# Editing an antibody Fv against a secreted protein

The target, a secreted protein or one domain of it: MKNWLLAVGLLAIGGQALAAAKPCEELKSEIDAKLKAKGVSGYSLEVVDKGAAGSAKVVGTCDGGRKEIVYSRK

The starting antibody Fv: VH: QVQLVESGGVVVQPGGSLRLSCAASGFTFSSYWMHWVRQAPGKGLEWVSLISAYGSITHYSDSVKGRFTISRDNSKNSLYLQMNSLRTEDTALYYCAKEDFDDDNLFTPSAWGQGTLVTVSS VL: QSVLTQPPSASGTPGQRVTISCSGSSANIGDFLVNWYQHLPGTAPKLLIYSNDERPSGVPDRFSGSKSGTSASLAISGLQSEDEADYYCAAEDSSYAEVFGGGTKLTVL

This is the structural model for those sequences.
Amino acid sequence: MKNWLLAVGLLAIGGQALAAAKPCEELKSEIDAKLKAKGVSGYSLEVVDKGAAGSAKVVGTCDGGRKEIVYSRK
Amino acid sequence: QVQLVESGGVVVQPGGSLRLSCAASGFTFSSYWMHWVRQAPGKGLEWVSLISAYGSITHYSDSVKGRFTISRDNSKNSLYLQMNSLRTEDTALYYCAKEDFDDDNLFTPSAWGQGTLVTVSS
Amino acid sequence: QSVLTQPPSASGTPGQRVTISCSGSSANIGDFLVNWYQHLPGTAPKLLIYSNDERPSGVPDRFSGSKSGTSASLAISGLQSEDEADYYCAAEDSSYAEVFGGGTKLTVL
Repeated sequence: MKNWLLAVGLLAIGGQALAAAKPCEELKSEIDAKLKAKGVSGYSLEVVDKGAAGSAKVVGTCDGGRKEIVYSRK
Repeated sequence: QVQLVESGGVVVQPGGSLRLSCAASGFTFSSYWMHWVRQAPGKGLEWVSLISAYGSITHYSDSVKGRFTISRDNSKNSLYLQMNSLRTEDTALYYCAKEDFDDDNLFTPSAWGQGTLVTVSS
Repeated sequence: QSVLTQPPSASGTPGQRVTISCSGSSANIGDFLVNWYQHLPGTAPKLLIYSNDERPSGVPDRFSGSKSGTSASLAISGLQSEDEADYYCAAEDSSYAEVFGGGTKLTVL
């Protein structure tokens, strides 16, 4: 197993960067950058609790799976 | 209807060069990002490269970076892949694919051609 | 080596339900969207599922997708002989591209 995320047992030594769930604002920023690069405008991205998207499109998952990022057009 | 037709696949020797083409019809070619994806014999799909609608953004897999160049000519509805310094592991069926882009289908290559076969052998 | 891990083969008989698994990481399946492709050799690959569980127009509802954690699954209910094909999972990541699984050859017995 070459990747430490695939290591048997617990997280790699230190646990700091690899144990931390990705902050939702970091993931939202990454998704926003992808949309802007593709020339998309007139949208919003919102962080919601898992399962609270309603009819909005889920485009990301963050905070260890507890939150979702939803996309909608204005 | 969307159609993508790849061409230019032939047998070449290692170290050689080859340019693939993809002719597009049935959609506004200049509005969509395009991809090259390949499949080596007996293997799965491998993403190769992409190009933005106006060509200002390009990306390559690490396996081809520095050797392959993606380009497009929107006036001819055509996508290209220039392949230099070819290796035997570049032997594959090469597909072009159109990325869909709407509220339901973000960032997804959804329409593909039938592929063109490149064989790199001595 | 493919970034996502799929079983190399699966099989079922007509009418059965078959599932195909796809294992990745937080950097792809965990954080981003999963797509599935059906590939009949000699033809173009076909988008089967996008955005984890959405079907393009023309794809029967007996095909369904899901994900949980860093794994995704394609389910085919009411299996038909025409479903014999290669199936690939793919996932977005922080780049503009997709990473693929190694593919699963589905045989309909």

The site spans helical target residues from L27 to K38, strand residues K57 to T61, Y71 and R73, and loop residues A19 to K22 and V40. Lysines lie among hydrophobic side chains such as L27, L35 and V59. The antibody approaches mainly through CDR-H3, CDR-L1 and CDR-L3, and its residues are numbered sequentially along each chain.

All structures and binding effects here are computed, and none has been measured. The starting Fv is the first lead.

## Step 1: light-chain G30S + F32Y + L33I + D93Q

Under these edits, predicted affinity goes down. In the current lead, light-chain G30 grazes target T61, F32 and L33 rest against target L27 and V59, and D93 forms a backbone hydrogen bond with target K34. The variant has no reliable pose, so no single edit can be blamed.

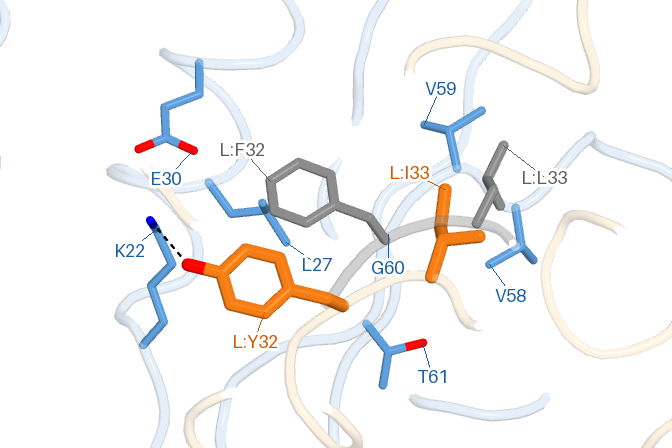
Light-chain F32Y and L33I near target L27, E30 and V59, with old side chains gray, new ones orange and target residues blue. The close-ups each come from a single predicted structure, whose polar contacts are dashed; a bond that most other predictions lack is treated as absent in the text.

## Step 2: heavy-chain F101L + light-chain F32Y + S51D + S95D

Looking at this set, the predicted binding verdict is neutral. Light-chain Y32 keeps target L27 and adds a hydrogen bond to target E30, while light-chain D51 turns a hydrogen bond with target K57 into a salt bridge. However, heavy-chain L101 gives up target V40, light-chain D95 loses a faint touch on target K34, and light-chain D31 lets go of target K22 and the L27 side chain. Gains and losses may cancel, and the lead stays.

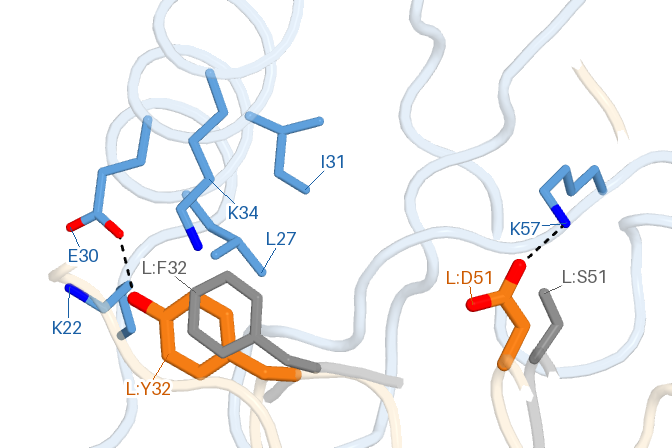
Light-chain F32Y and S51D with target L27, E30 and K57.

## Step 3: heavy-chain D103K + D104Q + light-chain D31E + D93H

The modeled binding outlook for this combination is likely negative. Heavy-chain D103 and light-chain D31 originally pair with target R73 and K22, while the other two aspartates make backbone hydrogen bonds with target K57 and K34. No trustworthy pose emerges. Removing negative charge beside a basic surface is a plausible cause.

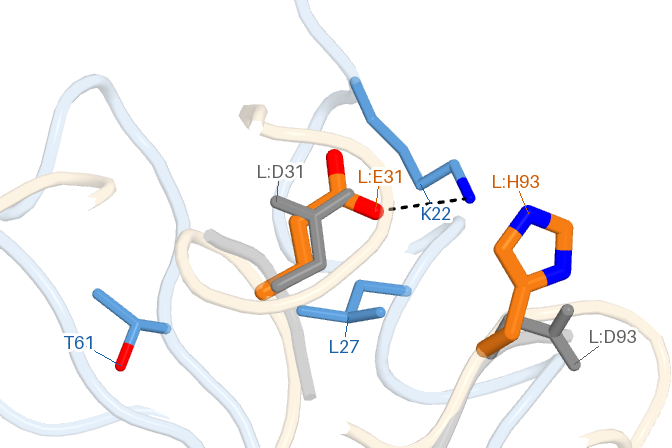
Light-chain D31E and D93H with target K22, L27 and T61.

## Step 4: light-chain L33F

For L33F, the computed call is worse. This CDR-L1 leucine sits against target V59, and phenylalanine alone is enough to make the pose uncertain. The rigid ring may fit poorly against the strand.

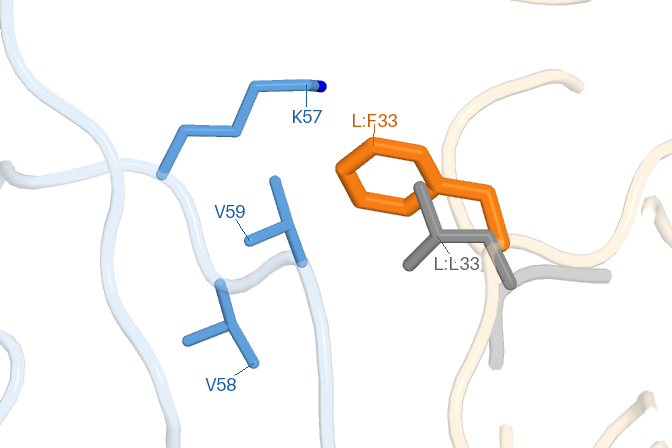
Light-chain L33F, laid onto the earlier design's pose, beside target K57, V58 and V59.

## Step 5: heavy-chain D103S + F107H + light-chain E92D + Y96H

Built from the current lead, this variant is predicted to be the weaker binder. The edits remove the acid facing target R73, shorten the one paired with target K34, and put polar histidines where larger rings cover target K34, L35, A37 and K38. Without a dependable pose, their effects cannot be separated.

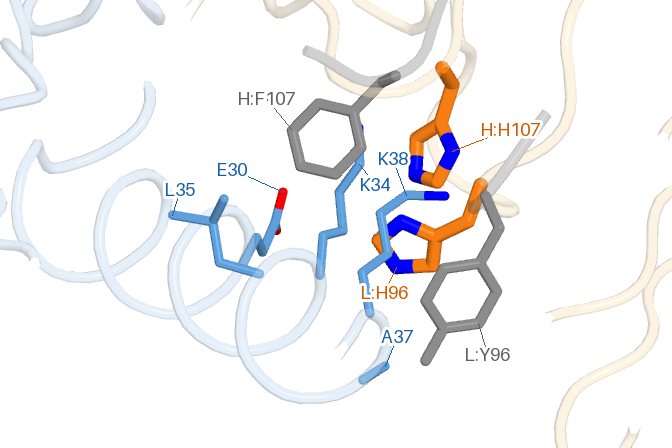
Heavy-chain F107H and light-chain Y96H, laid onto the earlier design's pose, with target K34, L35, A37 and K38.

## Step 6: heavy-chain N105Y

The N105Y substitution enhances predicted affinity. Both asparagine and tyrosine only brush target K57, so direct contact does not explain the gain. A salt bridge does appear between light-chain E54 and target K57, suggesting an indirect effect through CDR-H3. This variant becomes the current lead.

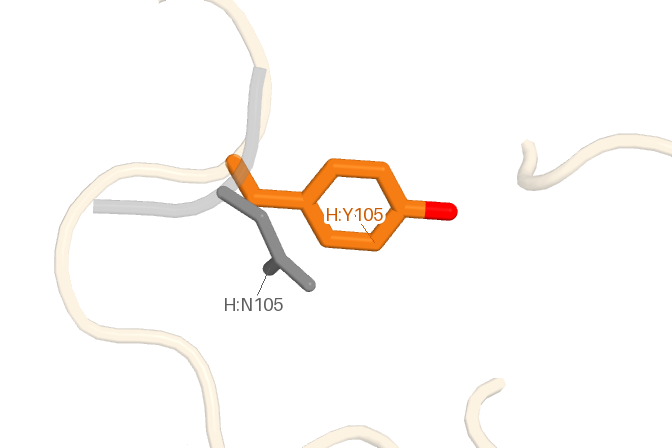
Heavy-chain N105Y, with no target residue close enough to be drawn.

## Step 7: heavy-chain D104Y + light-chain E92V

Under this pair, predicted affinity drops sharply. Heavy-chain D104 makes a backbone hydrogen bond with target K57, and light-chain E92 lies by target K34. The variant cannot be placed reliably. Both edits replace an acid near a lysine with a more hydrophobic group, and either could be responsible.

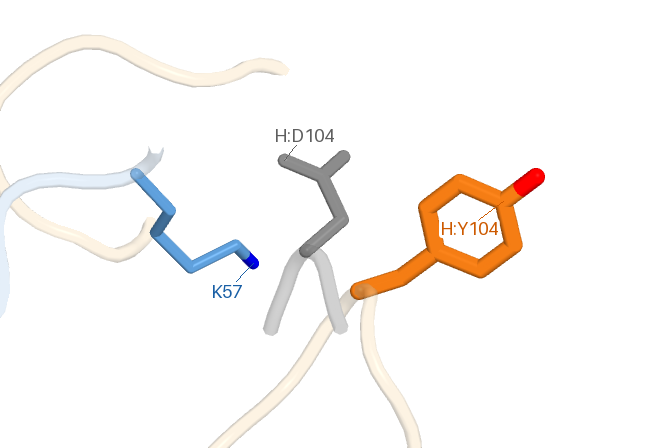
Heavy-chain D104Y near target K57.

## Step 8: heavy-chain F107M + light-chain L33Y

For these edits, the predicted verdict is strongly unfavorable, and the pose is unresolved. Flexible methionine replaces the ring covering target K34, L35 and K38. Tyrosine brings another ring to target V59, which may repeat the difficulty of step 4.

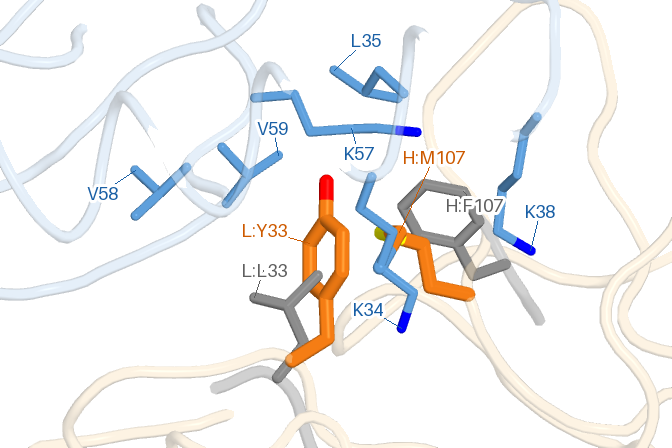
Heavy-chain F107M and light-chain L33Y with target K34, L35, K38 and V59.

## Step 9: heavy-chain L106F + light-chain F32Q

The computed binding outlook here is likely negative. Heavy-chain F106 keeps the leucine's contacts with target K57 and Y71 and adds I31, L35 and V59, while heavy-chain F101 also reaches target Y71. Yet light-chain Q32 scarcely meets target L27, and CDR-L3 loses its backbone hydrogen bonds with target K34 and its contact with A37. The light chain's losses apparently outweigh the extra packing.

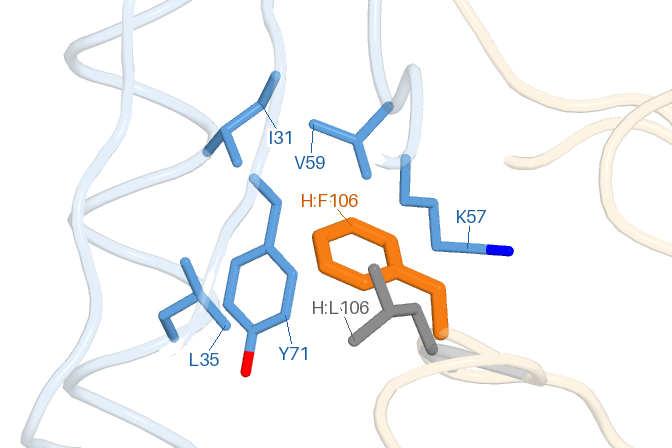
Heavy-chain L106F among target I31, L35, K57, V59 and Y71.

## Step 10: heavy-chain D103W

For D103W, the modeled call is no difference. Aspartate forms a salt bridge with target R73, whereas tryptophan lies against target K57 and Y71. Aromatic packing seems to compensate for the lost ion pair. The lead is unchanged.

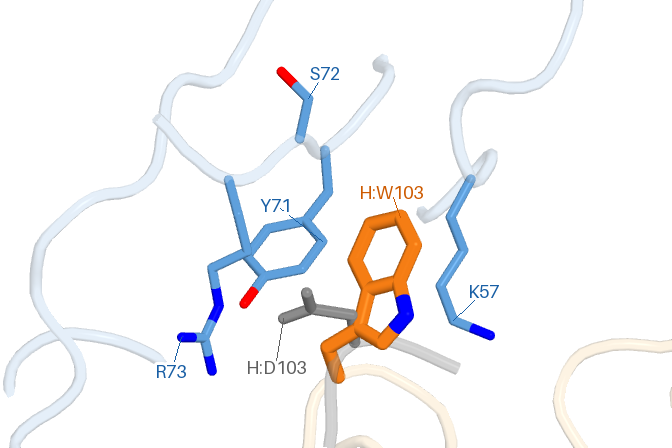
Heavy-chain D103W with target K57, Y71 and R73.

## Step 11: heavy-chain F107D

Compared with the current lead, the F107D variant is expected to bind more weakly. Aspartate gains a salt bridge with target K38 but abandons K34 and L35. Lysine has a long hydrocarbon stem beneath its charge, and covering those stems and the neighboring leucine appears to matter more here than pairing charges.

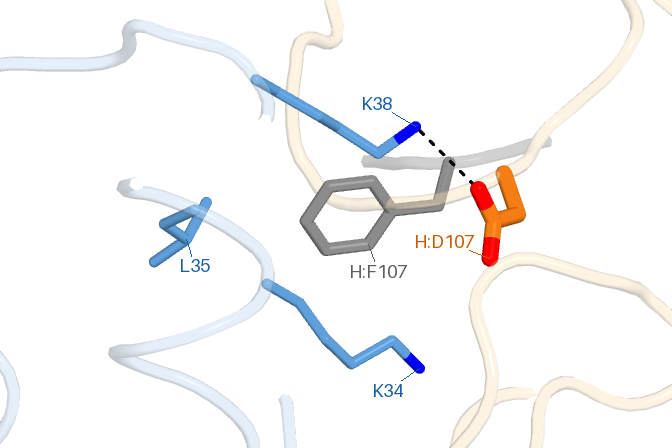
Heavy-chain F107D beside target K34, L35 and K38.

## Step 12: heavy-chain L106N + light-chain G30S + L33V + Y50E

These substitutions reduce predicted affinity. Heavy-chain N106 trades packing against target K57 and Y71 for a hydrogen bond to K57, and heavy-chain D103 gains a backbone hydrogen bond with Y71. In the light chain, V33 keeps target V59, S30 skims target G60 and T61, and framework E50 loses a faint touch on target K57. Reduced hydrophobic cover is one possible explanation.

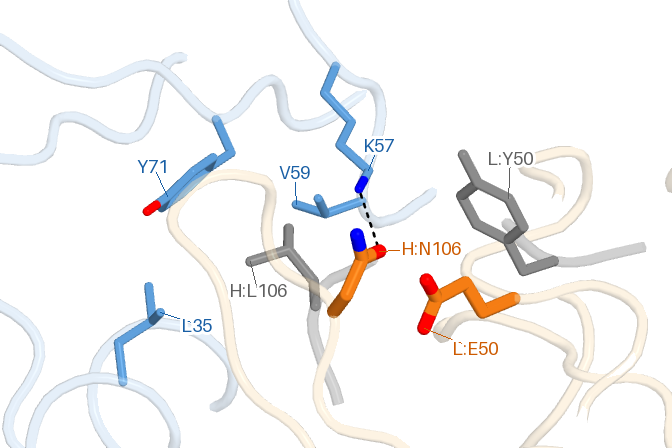
Heavy-chain L106N and light-chain Y50E with target K57, V59 and Y71.

## Step 13: heavy-chain E99G

Under E99G, predicted affinity falls steeply. Glycine removes the salt bridge with target K38, and no credible pose remains. The ion pair probably anchors CDR-H3, although glycine may also loosen the loop.

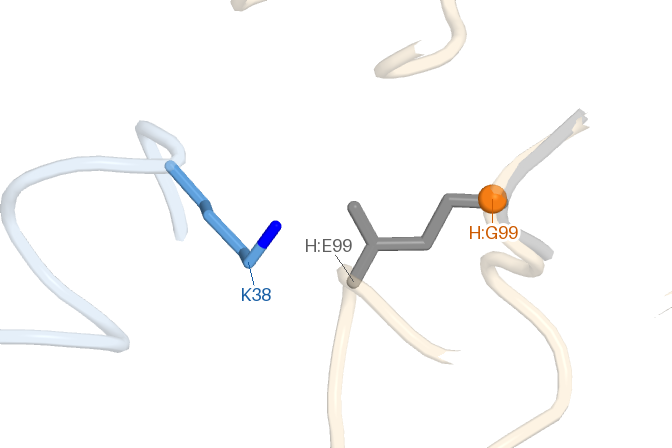
Heavy-chain E99G, laid onto the earlier design's pose, near target K38.

## Step 14: heavy-chain E99R + light-chain S26T

Looking at this pair, the computed verdict is strongly unfavorable, again with an uncertain pose. Light-chain S26 has no lasting target contact to lose, while arginine puts a positive charge opposite target K38. Given step 13, losing the glutamate is the likelier cause.

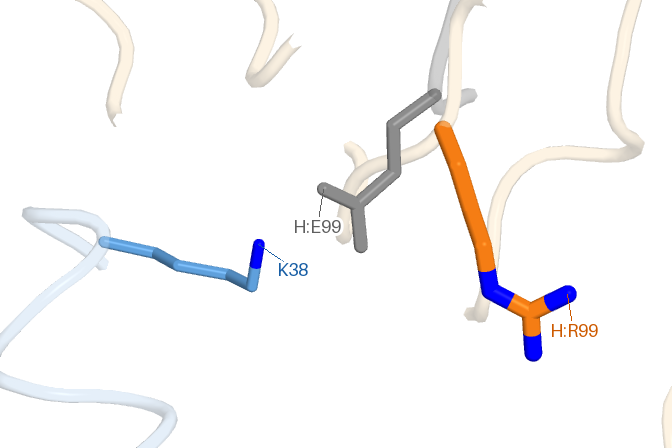
Heavy-chain E99R, laid onto the earlier design's pose, near target K38.

## Step 15: heavy-chain Y105W + L106V

The predicted binding outlook for this pair is likely neutral. Heavy-chain V106 withdraws from target K57 and Y71, while W105 covers both, along with target I31, L35 and V59. One position seems to take over its neighbor's hydrophobic role, and the lead stays.

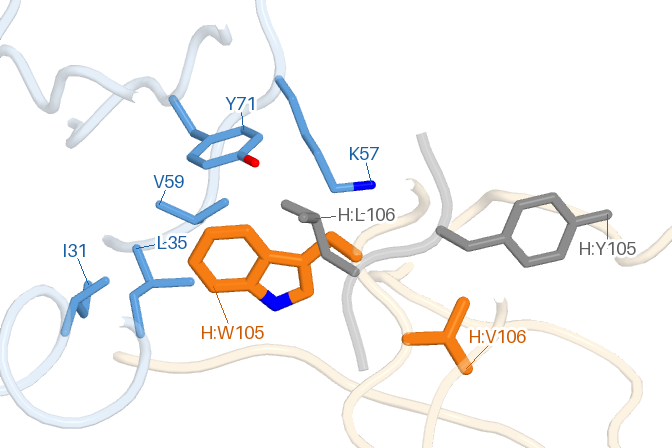
Heavy-chain Y105W and L106V with target I31, L35, K57, V59 and Y71.

## Step 16: heavy-chain D103L + F107L

For these leucines, the computed call is worse. Heavy-chain L103 loses target R73 and finds no replacement, while L107 retains target K38 but not K34 or L35. Light-chain S51 also loses its hydrogen bond to target K57. The retreat from the helix echoes step 11, though either edit may contribute.

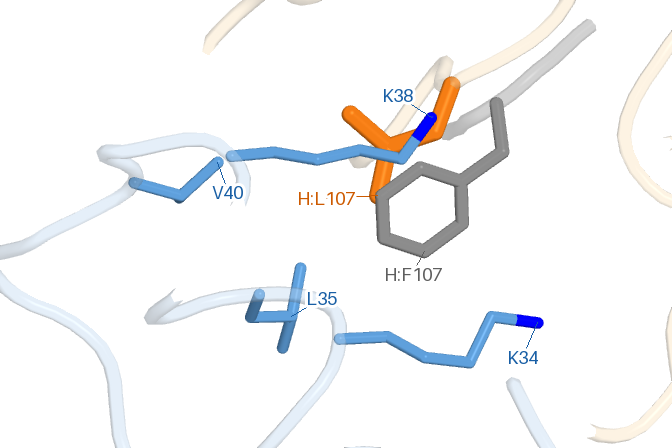
Heavy-chain F107L beside target K34, L35 and K38.

## Step 17: light-chain S26N + D31A

Built from the current lead, this variant is predicted to be much the stronger binder. Where serine made no lasting contact, light-chain N26 hydrogen-bonds to the backbone of target A19 and nestles against A20 and A21. Light-chain A31 gives up the salt bridge with target K22 but still touches K22 and L27, and keeps the backbone-to-backbone hydrogen bond with T61. Engaging the alanine-rich loop plausibly helps, although neither edit is tested alone. Both enter the current lead.

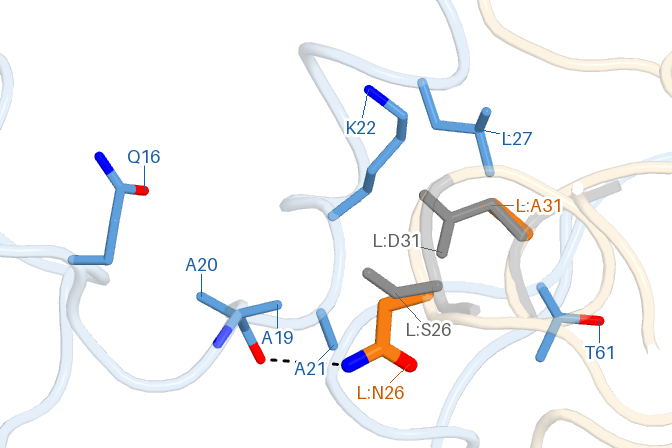
Light-chain D31A and S26N with target A19, A20, A21, K22, L27 and T61.

## Step 18: heavy-chain F101H + D103W + P109L + light-chain E92Q

These substitutions enhance predicted affinity. Heavy-chain H101 keeps target V40, W103 exchanges the salt bridge for packing against target Y71 and R73, and L109, like the proline, makes no persistent contact. Light-chain Q92 hydrogen-bonds to target K34, which glutamate only grazed in the current lead. Heavy-chain E99 and L106 and light-chain N26 also add packing with target K38, L35 and A19, respectively. D103W alone was neutral in an earlier lead, so the credit belongs to the set, which is carried forward.

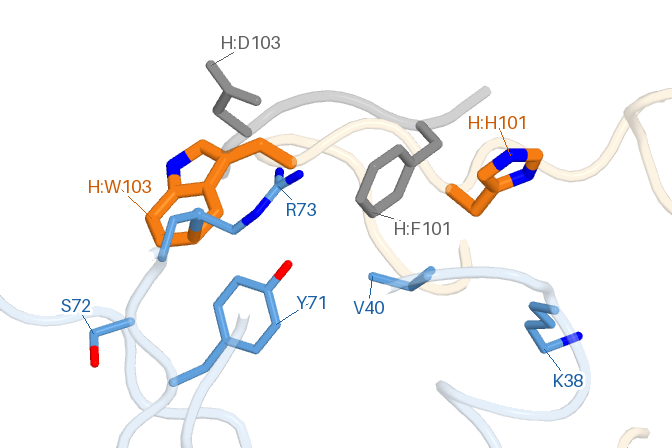
Heavy-chain D103W and F101H with target K38, V40, Y71 and R73.

## The final design

The best design overall comes from step 18: VH: QVQLVESGGVVVQPGGSLRLSCAASGFTFSSYWMHWVRQAPGKGLEWVSLISAYGSITHYSDSVKGRFTISRDNSKNSLYLQMNSLRTEDTALYYCAKEDHDWDYLFTLSAWGQGTLVTVSS VL: QSVLTQPPSASGTPGQRVTISCSGSNANIGAFLVNWYQHLPGTAPKLLIYSNDERPSGVPDRFSGSKSGTSASLAISGLQSEDEADYYCAAQDSSYAEVFGGGTKLTVL

It carries heavy-chain F101H + D103W + N105Y + P109L and light-chain S26N + D31A + E92Q. Its interface is modeled with confidence, and its predicted binding is far better than that of the starting Fv.

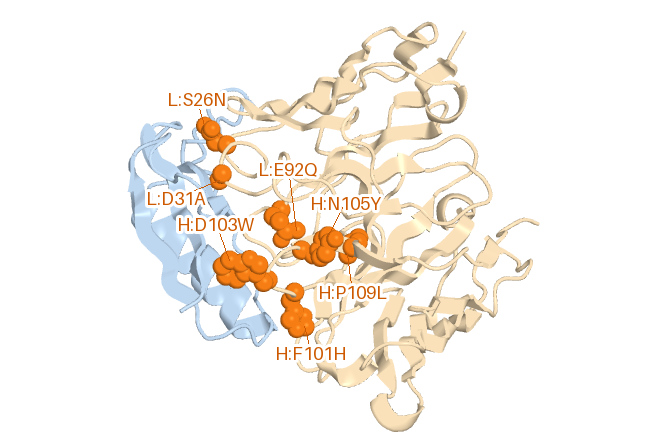
The final complex, with the target pale blue, the antibody pale orange and side chains that differ from the start as orange spheres.

## What this target wants

At the target helix, the predictions favor an acid at heavy-chain 99 paired with K38, and phenylalanine at heavy-chain 107 covering K34, L35 and K38. Heavy-chain W33 and light-chain Y96 add aromatic cover around target A37, while CDR-L3 hydrogen-bonds to target K34.

Along the strands, they favor leucine at light-chain 33 against target V59, hydrophobic bulk from heavy-chain 105 or 106 near target Y71, and polar partners for target K57, including light-chain S51 and E54. Heavy-chain 103 accepts aspartate or tryptophan. Toward the target's A19 to L27 stretch, the favored light-chain combination is a hydrogen-bonding asparagine at 26, a small alanine at 31 and an aromatic ring at 32.

The predictions argue against removing the charge at heavy-chain 99, replacing the ring at heavy-chain 107, or putting a ring at light-chain 33. Despite the target's many lysines, they favor a salt bridge only in some places, and not at the cost of packing against the helix.